Target, tRNA pseudouridine synthase A from Verrucomicrobiae: MIKLKWVIAYHGAAYQGWQAQKTGRGVQSVLEEVLQRFCPLASRLCGSSRTDTGVHAMGMVAHVELPKSQVGMRPEKLRLAMNAHLPSDIRVVRITRVPKQFHARYHATAKQYRYRIWNHPAMNPLLNGLAWHVPVPLNRTDMKQASGHFVGTHDFRSVASNRNYAYETTVRTLFRCSVTHRASDMEITLEGDGFLYKMCRGIVGTLVAVGKGKWKPDQIPDMLQAKNRCQSGMNAPACGLTLQRVMYGGSSAKKILSE

Starting minibinder, 78 residues: PSDRPLTPEDREFLERERRKARTVLYFRDALREGRITDDDAGDGSDADADEEIVATFEALLNAPSPNAAIAVLRRFLR

Modelled complex:
């Protein structure tokens, strides 16, 4: 068996997430249908994440296994063949051969999401389907201050969709939560070790509520300690969210692994 | 292998990997027992975790010392 690592980009609007529910069409199944034409003995594509209905990706990572007998073309040629048959809203960005022990989900050490907001009374039509239109003024100083409170290790249950998890399974580490802007174009960057269901959208929704003056920035620590979704802002729309990249290794991990 | 003292960063990395292991094993057991559905898992679990992944995570959680846990991670992540 040979293992391949794929980097995949997609516009999520037409899809019911990475892995579709019973009645929908997911990005994963489209990729697998096309791949089966070239490599009928290929395994399922195992993704590093699940993205929700309507969420985009620039750098979803997946792995697939196939017998050596199915490895008839180089990874770059397979990438070109896949893209020739994929809908225009899904693209294979890169295919590389990886060691057999590589796992796209369990070997990931960090993931980065970006969320785009257009903050102006009139929507920018060039951002239709790619940004959340917030037509009212947002206090960016307060949003930047609030975003800092999400950094670190917390129980993020209050900003995730309400699920009956075991207590410790909702603890995550967020390495970065930053708010940047250029004129009306605002971007929130979220980088962490893993994300709960709709956690990114919950954080962004909460930051926008802070920006609207619903909460003061210093209320975020108490909101996280409440561990209750009803104590946070509503989820931001899926269309503004993009999975930017998935990371493997890290400075501390590399030192430990090299010794 | 070297047994250098663990930095705070090393300990944080180890704890995040141990937390990942607890989450994966919890969801595998909960899914097998019907306590949750696949929709409940989100990014936190994969119902298809293979036997090698499960065994590695069990060894990581049951390691008798931080250095033993690091040895498990070296084998898994290299």
């Amino acid at each position: 068996m040979i293992k391949l690592k794929w980097v995949i980009a997609y516009h999520g609007a037409a899809y019911q997430g990475w892995q579709a529910q019973k009645t929908g069409r997911g990005v994963q199944s489209v990729l697998e249908e096309v791949l089966q034409r070239f490599c009928p003995l290929a395994s399922r594509l195992c993704g590093s994440s699940r993205t929700d209905t309507g969420v985009h990706a620039m750098g979803m990572v997946a792995h697939v296994e196939l017998p050596k007998s199915q490895v008839g073309m180089r990874p770059e040629k397979l990438r070109l063949a896949m893209n020739a048959h994929l809908p225009s809203d899904i693209r294979v960005v890169r295919i590389t051969r990886v060691p057999k022990q590589f796992h796209a989900r369990y070997h990931a050490t960090a993931k980065q999401y970006r969320y785009r907001i257009w903050n102006h009374p009139a929507m920018n039509p060039l951002l239709n389907g790619l940004a959340w239109h917030v037509p009212v003024p947002l206090n960016r100083t307060d949003m930047k201050q609030a975003s800092g409170h999400f950094v670190g290790t917390h129980d993020f249950r209050s900003v995730a969709s309400n699920r009956n998890y075991a207590y410790e399974t909702t603890v995550r580490t967020l390495f970065r939560c930053s708010v940047t802007h250029r004129a009306s174009d605002m971007e929130i960057t979220l980088e962490g070790d893993g994300f709960l269901y709709k956690m990114c959208r919950g954080i962004v929704g909460t930051l926008v509520a802070v920006g609207k003056g619903k909460w003061k920035p210093d209320q975020i620590p108490d909101m996280l300690q409440a561990k209750n979704r009803c104590q946070s802002g509503m989820n931001a729309p899926a269309c503004g969210l993009t999975l930017q990249r998935v990371m493997y290794g890290g400075s501390s991990a590399k030192k430990i692994l090299s010794e | 292998p070297s047994d250098r003292p663990l930095t705070p960063e090393d300990r944080e990395f180890l704890e995040r990997e141990r937390r990942k292991a607890r989450t994966v094993l919890y969801f595998r057991d909960a899914l097998r027992e019907g306590r949750i559905t696949d929709d409940d898992a989100g990014d936190g679990s994969d119902a298809d975790a293979d036997e090698e992944i499960v065994a590695t995570f069990e060894a990581l959680l049951n390691a008798p010392s931080p250095n033993a846990a690091i040895a498990v991670l070296r084998r898994f992540l290299r």

The site spans target loops around Y106 and H107, R50, and N162 to T169, strand residues near T173, and a C-terminal helix carrying I256 and L257. The binder meets it with three helices and a long acidic loop. All structures and effects described here are model predictions, plausible but untested by experiment. Each mutant is built on the template, the best design so far, and every replacement is in the binder.

Mutant 1 changes E to N at position 17 in helix 1 and D to I at position 43 in the acidic loop. E17 grazes target T109, while D43 touches target S49, hydrogen bonds to the R50 backbone and forms a salt bridge with K111. With this pair, predicted binding weakens sharply. No reliable pose emerges. Losing the charge at 43 is a plausible cause, though the replacements are not separated.

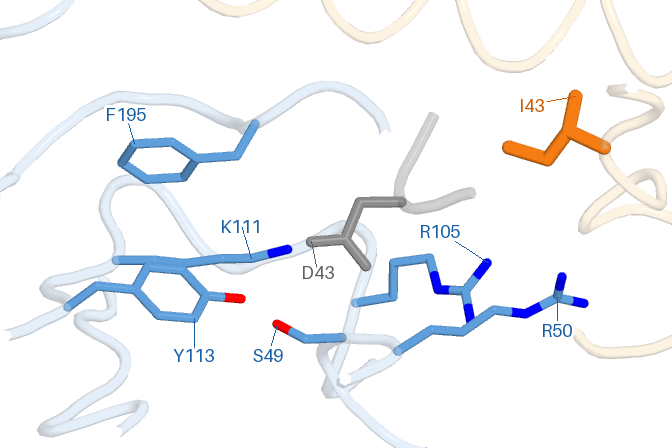
D to I at 43, overlaid on the template's pose near target S49, R50 and K111, with the old side chain gray, the new orange and target residues blue. Here and below, any dashes link polar atoms that lie close in one sampled model; the description keeps to bonds found in a majority of the models.

Mutant 2 changes D to Q at position 10, where helix 1 rests on target I256. In this variant, predicted recognition is about equal to the template's. Q10 adds a hydrogen bond to the I256 backbone, perhaps offset by lost salt bridges from binder R4 and D38 to target E259 and R50.

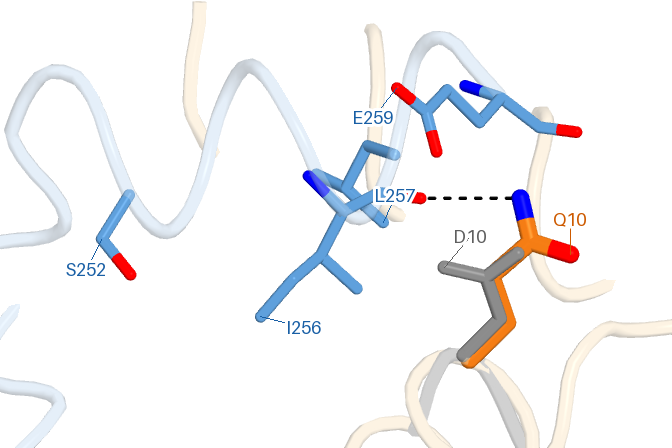
D to Q at 10, beside target I256, L257 and E259.

Mutant 3 changes T to W at position 23, a helix 1 residue just brushing target T169 and R172. Under this replacement, the interface is expected to become much weaker. The binder cannot be placed with confidence, possibly because the broad indole does not fit here.

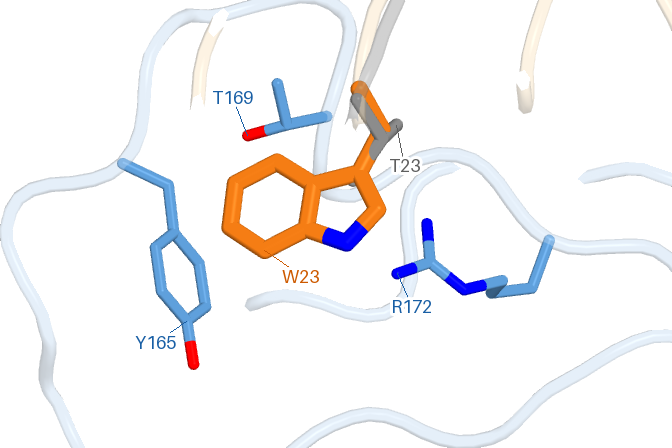
T to W at 23, overlaid on the template's pose near target Y165, T169 and R172.

Mutant 4 changes R to S at position 16 and D to L at position 39. In helix 1, R16 lies across target T173, F175 and D193; in the loop, the backbone of D39 hydrogen bonds to target R163. The computed effect on binding is strongly unfavorable. There is no dependable pose to inspect, and either the shortened side chain or the lost acid could be responsible.

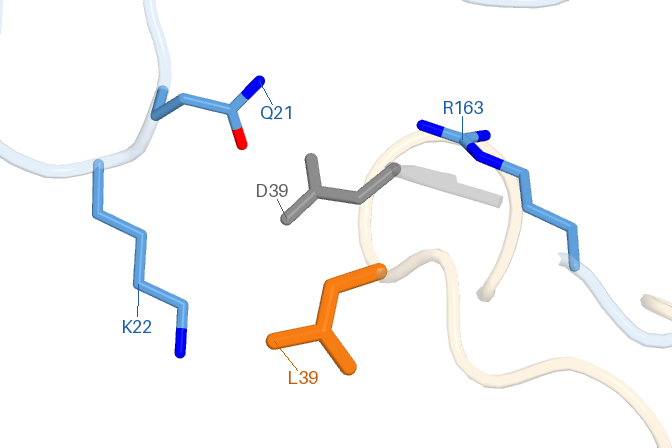
D to L at 39, overlaid on the template's pose near target Q21, K22 and R163.

Mutant 5 combines D to L at position 39 with R to H at position 74. Binder D39 meets target R163, and R74, in helix 3, bonds to the backbones of target I256 and E259 and pairs with the E259 charge. This binder is a far weaker predicted hit than the template. Its placement is uncertain. L39 is shared with mutant 4, which makes it suspect without isolating it.

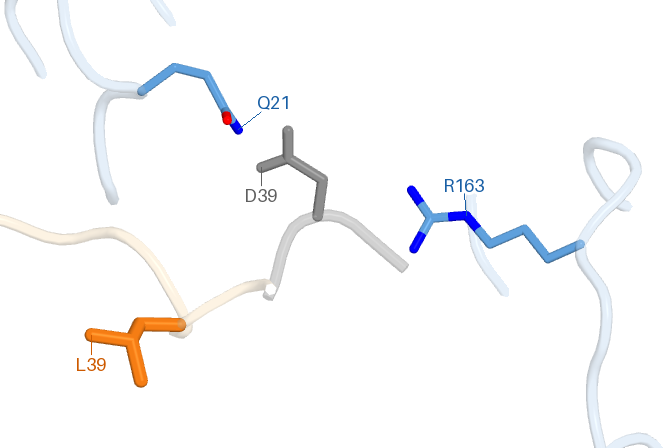
D to L at 39, overlaid on the template's pose near target Q21 and R163.

Mutant 6 changes L to F at position 77, where helix 3 contacts target H107 and L257. With this replacement, predicted binding improves. F77 keeps both neighbors and reaches target T109, while binder F13 gains target L257. The larger ring probably fills this patch better, and F77 enters the template.

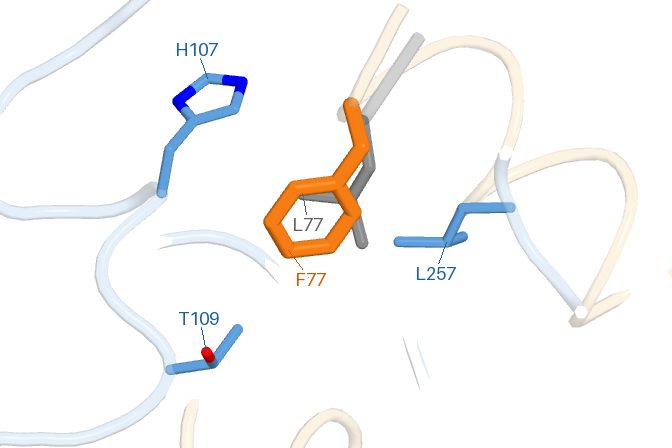
L to F at 77, among target H107, T109 and L257.

Mutant 7 changes D to Q at position 10 and S to G at position 45. D10 rests on target I256, and loop residue S45 now only skims target R105 and Y106. In this variant, modelled recognition is improved over the template. Q10 bonds to the target I256 backbone and touches E259; the G45 backbone bonds to target R50 and R105. Q10 alone made little difference earlier, so glycine's flexibility may matter, alone or in combination. Both are carried forward.

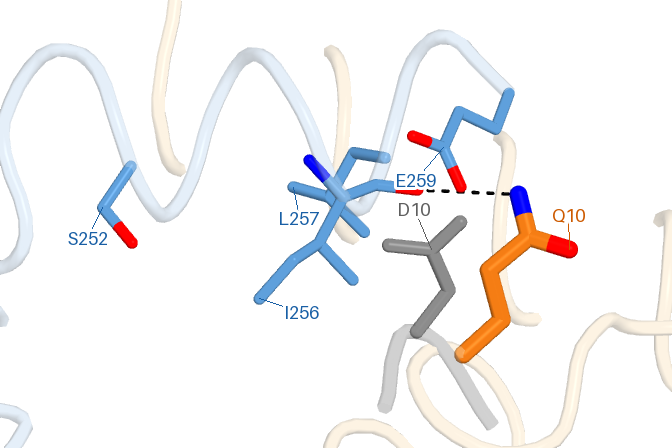
D to Q at 10, with target S252, I256, L257 and E259.

Mutant 8 changes D to P at position 50, a loop residue just before helix 2 with no stable target contact. Under this replacement, the interface is predicted to become stronger. P50 sits against target H103, and binder D43 gains packing with target K111. Proline may steady the backbone while offering a nonpolar surface. It joins the template.

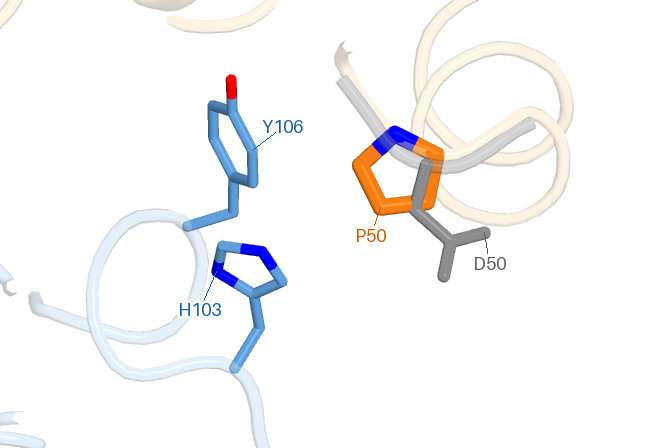
D to P at 50, near target H103 and Y106.

Mutant 9 changes R to A at position 16 and F to S at position 57. R16 covers target T173, F175 and D193, and F57, in helix 2, leans on target Y106. The predicted effect on binding is heavily unfavorable. A16 scarcely reaches D193, S57 has no lasting contact, and binder K20 and A49 lose their contacts with Y106. Stripping two patches at once probably explains the drop.

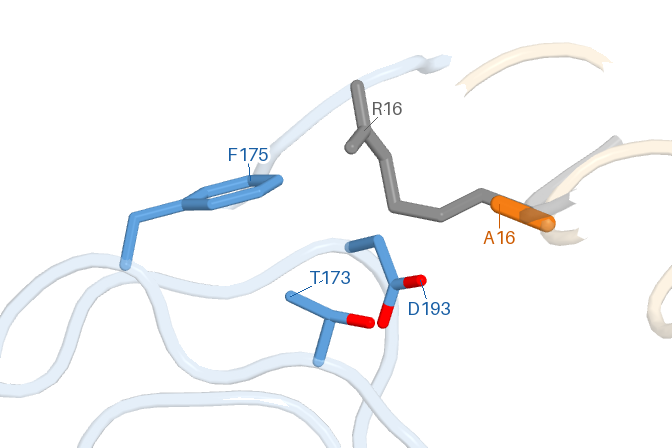
R to A at 16, facing target T173, F175 and D193.

Mutant 10 changes F to T at position 27 and G to F at position 45. F27, in helix 1, lies against target Y165, and the G45 backbone bonds to target R50. This binder is a predicted hit comparable to the template. T27 hydrogen bonds to Y165, and F45 lies along target R50 and R105. Lost contacts at binder D39, D40 and D43 may cancel any gain. The template stays.

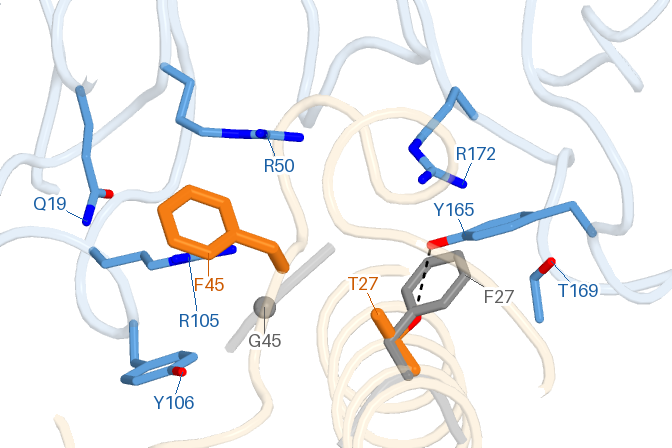
G to F at 45 and F to T at 27, with target R50, R105 and Y165.

Mutant 11 changes K to R at position 20 and F to R at position 57. K20, in helix 1, bonds to the backbones of target Y106 and A108, and binder F57 also touches Y106. With this pair, modelled binding weakens greatly. No trustworthy pose results. Two bulky cations may be hard to accommodate around that tyrosine.

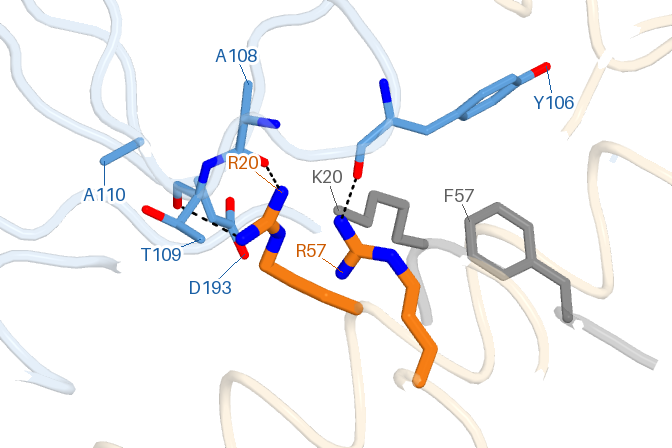
K to R at 20 and F to R at 57, near target Y106 and A108.

Mutant 12 changes D to Y at position 40 and R to K at position 78. The loop backbone at D40 bonds to target N162 and Y165, while terminal R78 hardly meets target Q101 and K254. In this variant, predicted recognition is far poorer than in the template. The complex is poorly defined; an aromatic ring in place of an acid may upset the loop.

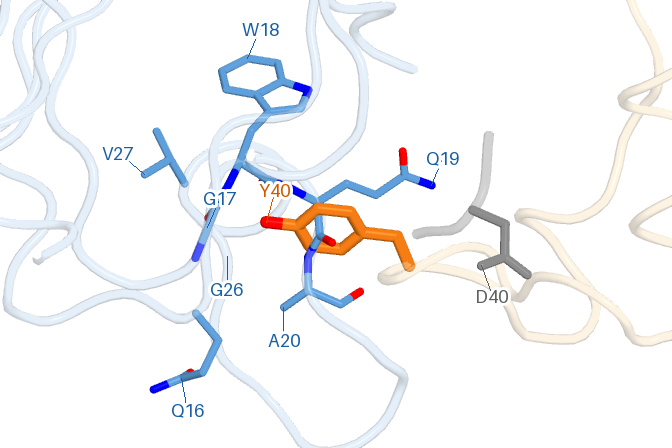
D to Y at 40, overlaid on the template's pose near target W18, Q19 and A20.

Mutant 13 changes F to T at position 27 and D to E at position 40. Both old residues contact target Y165, and D40 also bonds to target N162. Under this pair, the interface is expected to strengthen. T27 hydrogen bonds to Y165, E40 keeps the N162 bond and reaches target Y197, and binder Y26 gains a bond to the target A166 backbone. The longer acid may seat the loop better, but neither replacement is tested alone. Both are kept.

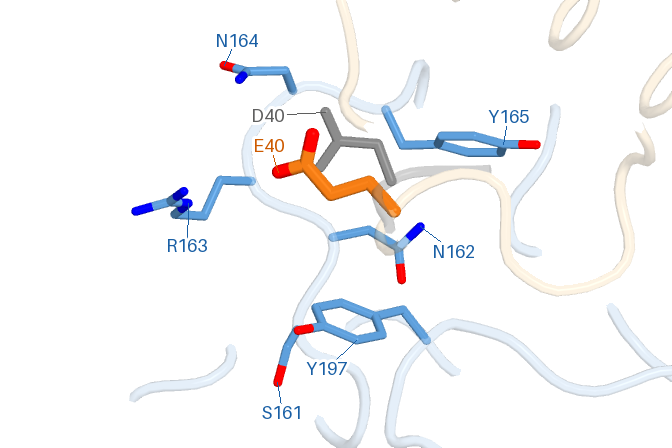
D to E at 40, with target N162, Y165 and Y197.

Mutant 14 changes T to Y at position 23, still only lightly touching target T169 and R172. The computed effect on binding is essentially null. Y23 settles against both, while binder I36 loses target N164. An aromatic ring can therefore fit, and tryptophan's result may reflect its shape or the earlier template. T23 stays.

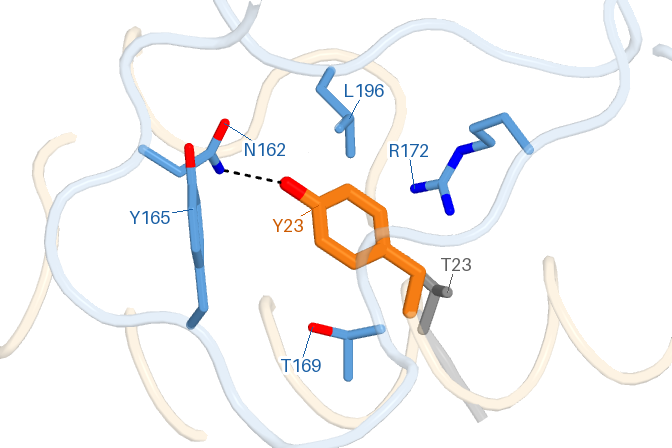
T to Y at 23, beside target T169 and R172.

Mutant 15 changes R to K at position 78, on the fringe of target Q101 and K254. This binder is modelled as a hit on par with the template. K78 is just as peripheral and is not kept. Its tolerance points to Y40 as the likelier problem in mutant 12.

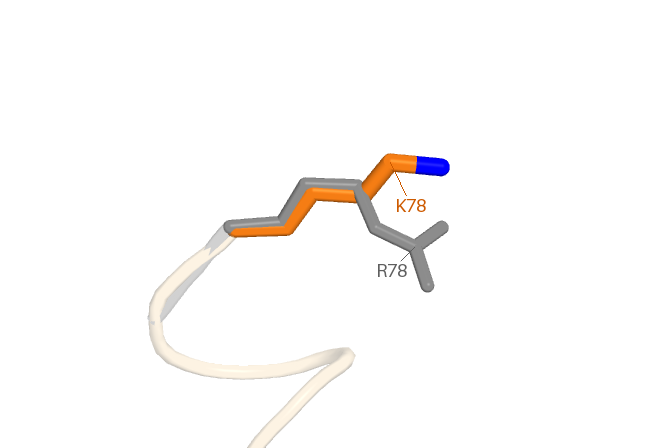
R to K at 78, with no target residue close enough to draw.

Mutant 16 changes K to F at position 20, the hydrogen bond donor to target Y106 and A108. With this replacement, predicted binding holds steady. F20 presses against Y106, so packing may compensate for the lost bonds. K20 stays, but it appears dispensable, which shifts suspicion in mutant 11 toward R57.

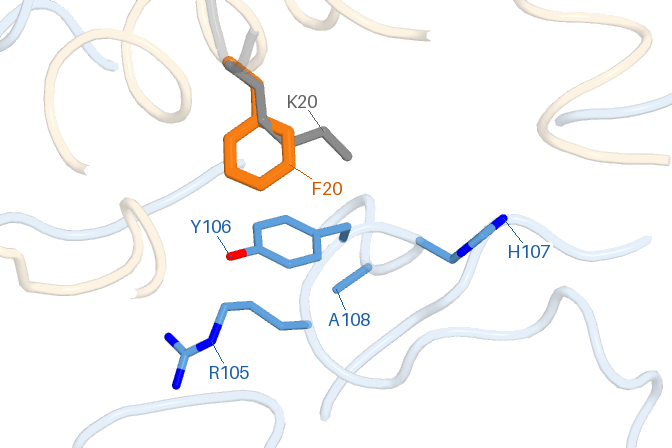
K to F at 20, beside target Y106, H107 and A108.

Mutant 17 changes E to I at position 9 in helix 1 and R to S at position 35 in the loop. E9 touches target I256, and R35 grazes target N164. In this variant, computed recognition roughly matches the template's. The new residues make the same contacts, suggesting that these charges matter little. Neither is kept.

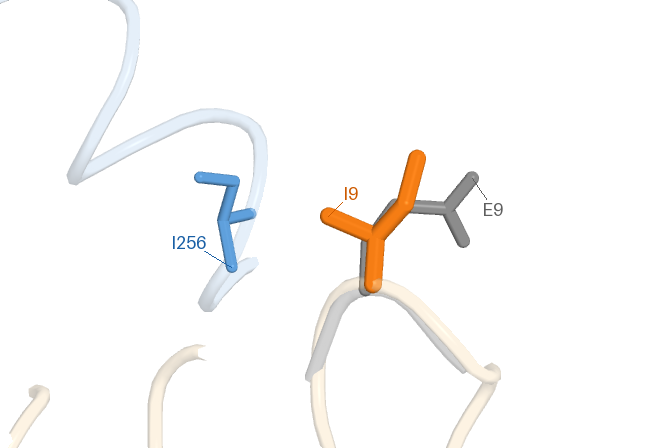
E to I at 9, against target I256.

The best design is mutant 13, predicted to bind far better than the start and carrying Q10, T27, E40, G45, P50 and F77: PSDRPLTPEQREFLERERRKARTVLYTRDALREGRITDDEAGDGGDADAPEEIVATFEALLNAPSPNAAIAVLRRFFR

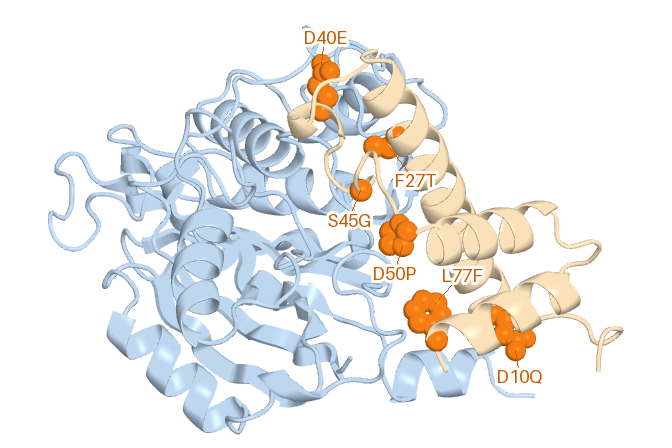
The final complex, target pale blue and binder pale orange, with side chains that differ from the start as orange spheres.

The predictions favor nonpolar cover over two target patches. Binder V24, I53, F57 and F76 surround target Y106, while binder F13, I70, L73 and F77 gather around target L257. Phenylalanine at 77 and proline at 50 each help on their own. Binder R16 and R19 offer long, positive side chains to target T173 and D193, and Q10 and T27 supply hydrogen bonds to target I256 and Y165. The favored loop is acidic, with D39 and E40 on target Y197, D43 paired with target R172, and D46 with target R50 and R105.

Binder positions 9, 20, 35, 45 and 78 show some latitude, and 23 accepts tyrosine. The predictions disfavor tryptophan at 23. On the weaker evidence of paired replacements, they also disfavor shortening R16, making position 57 polar or charged, and putting hydrophobic or aromatic side chains at 39, 40 or 43.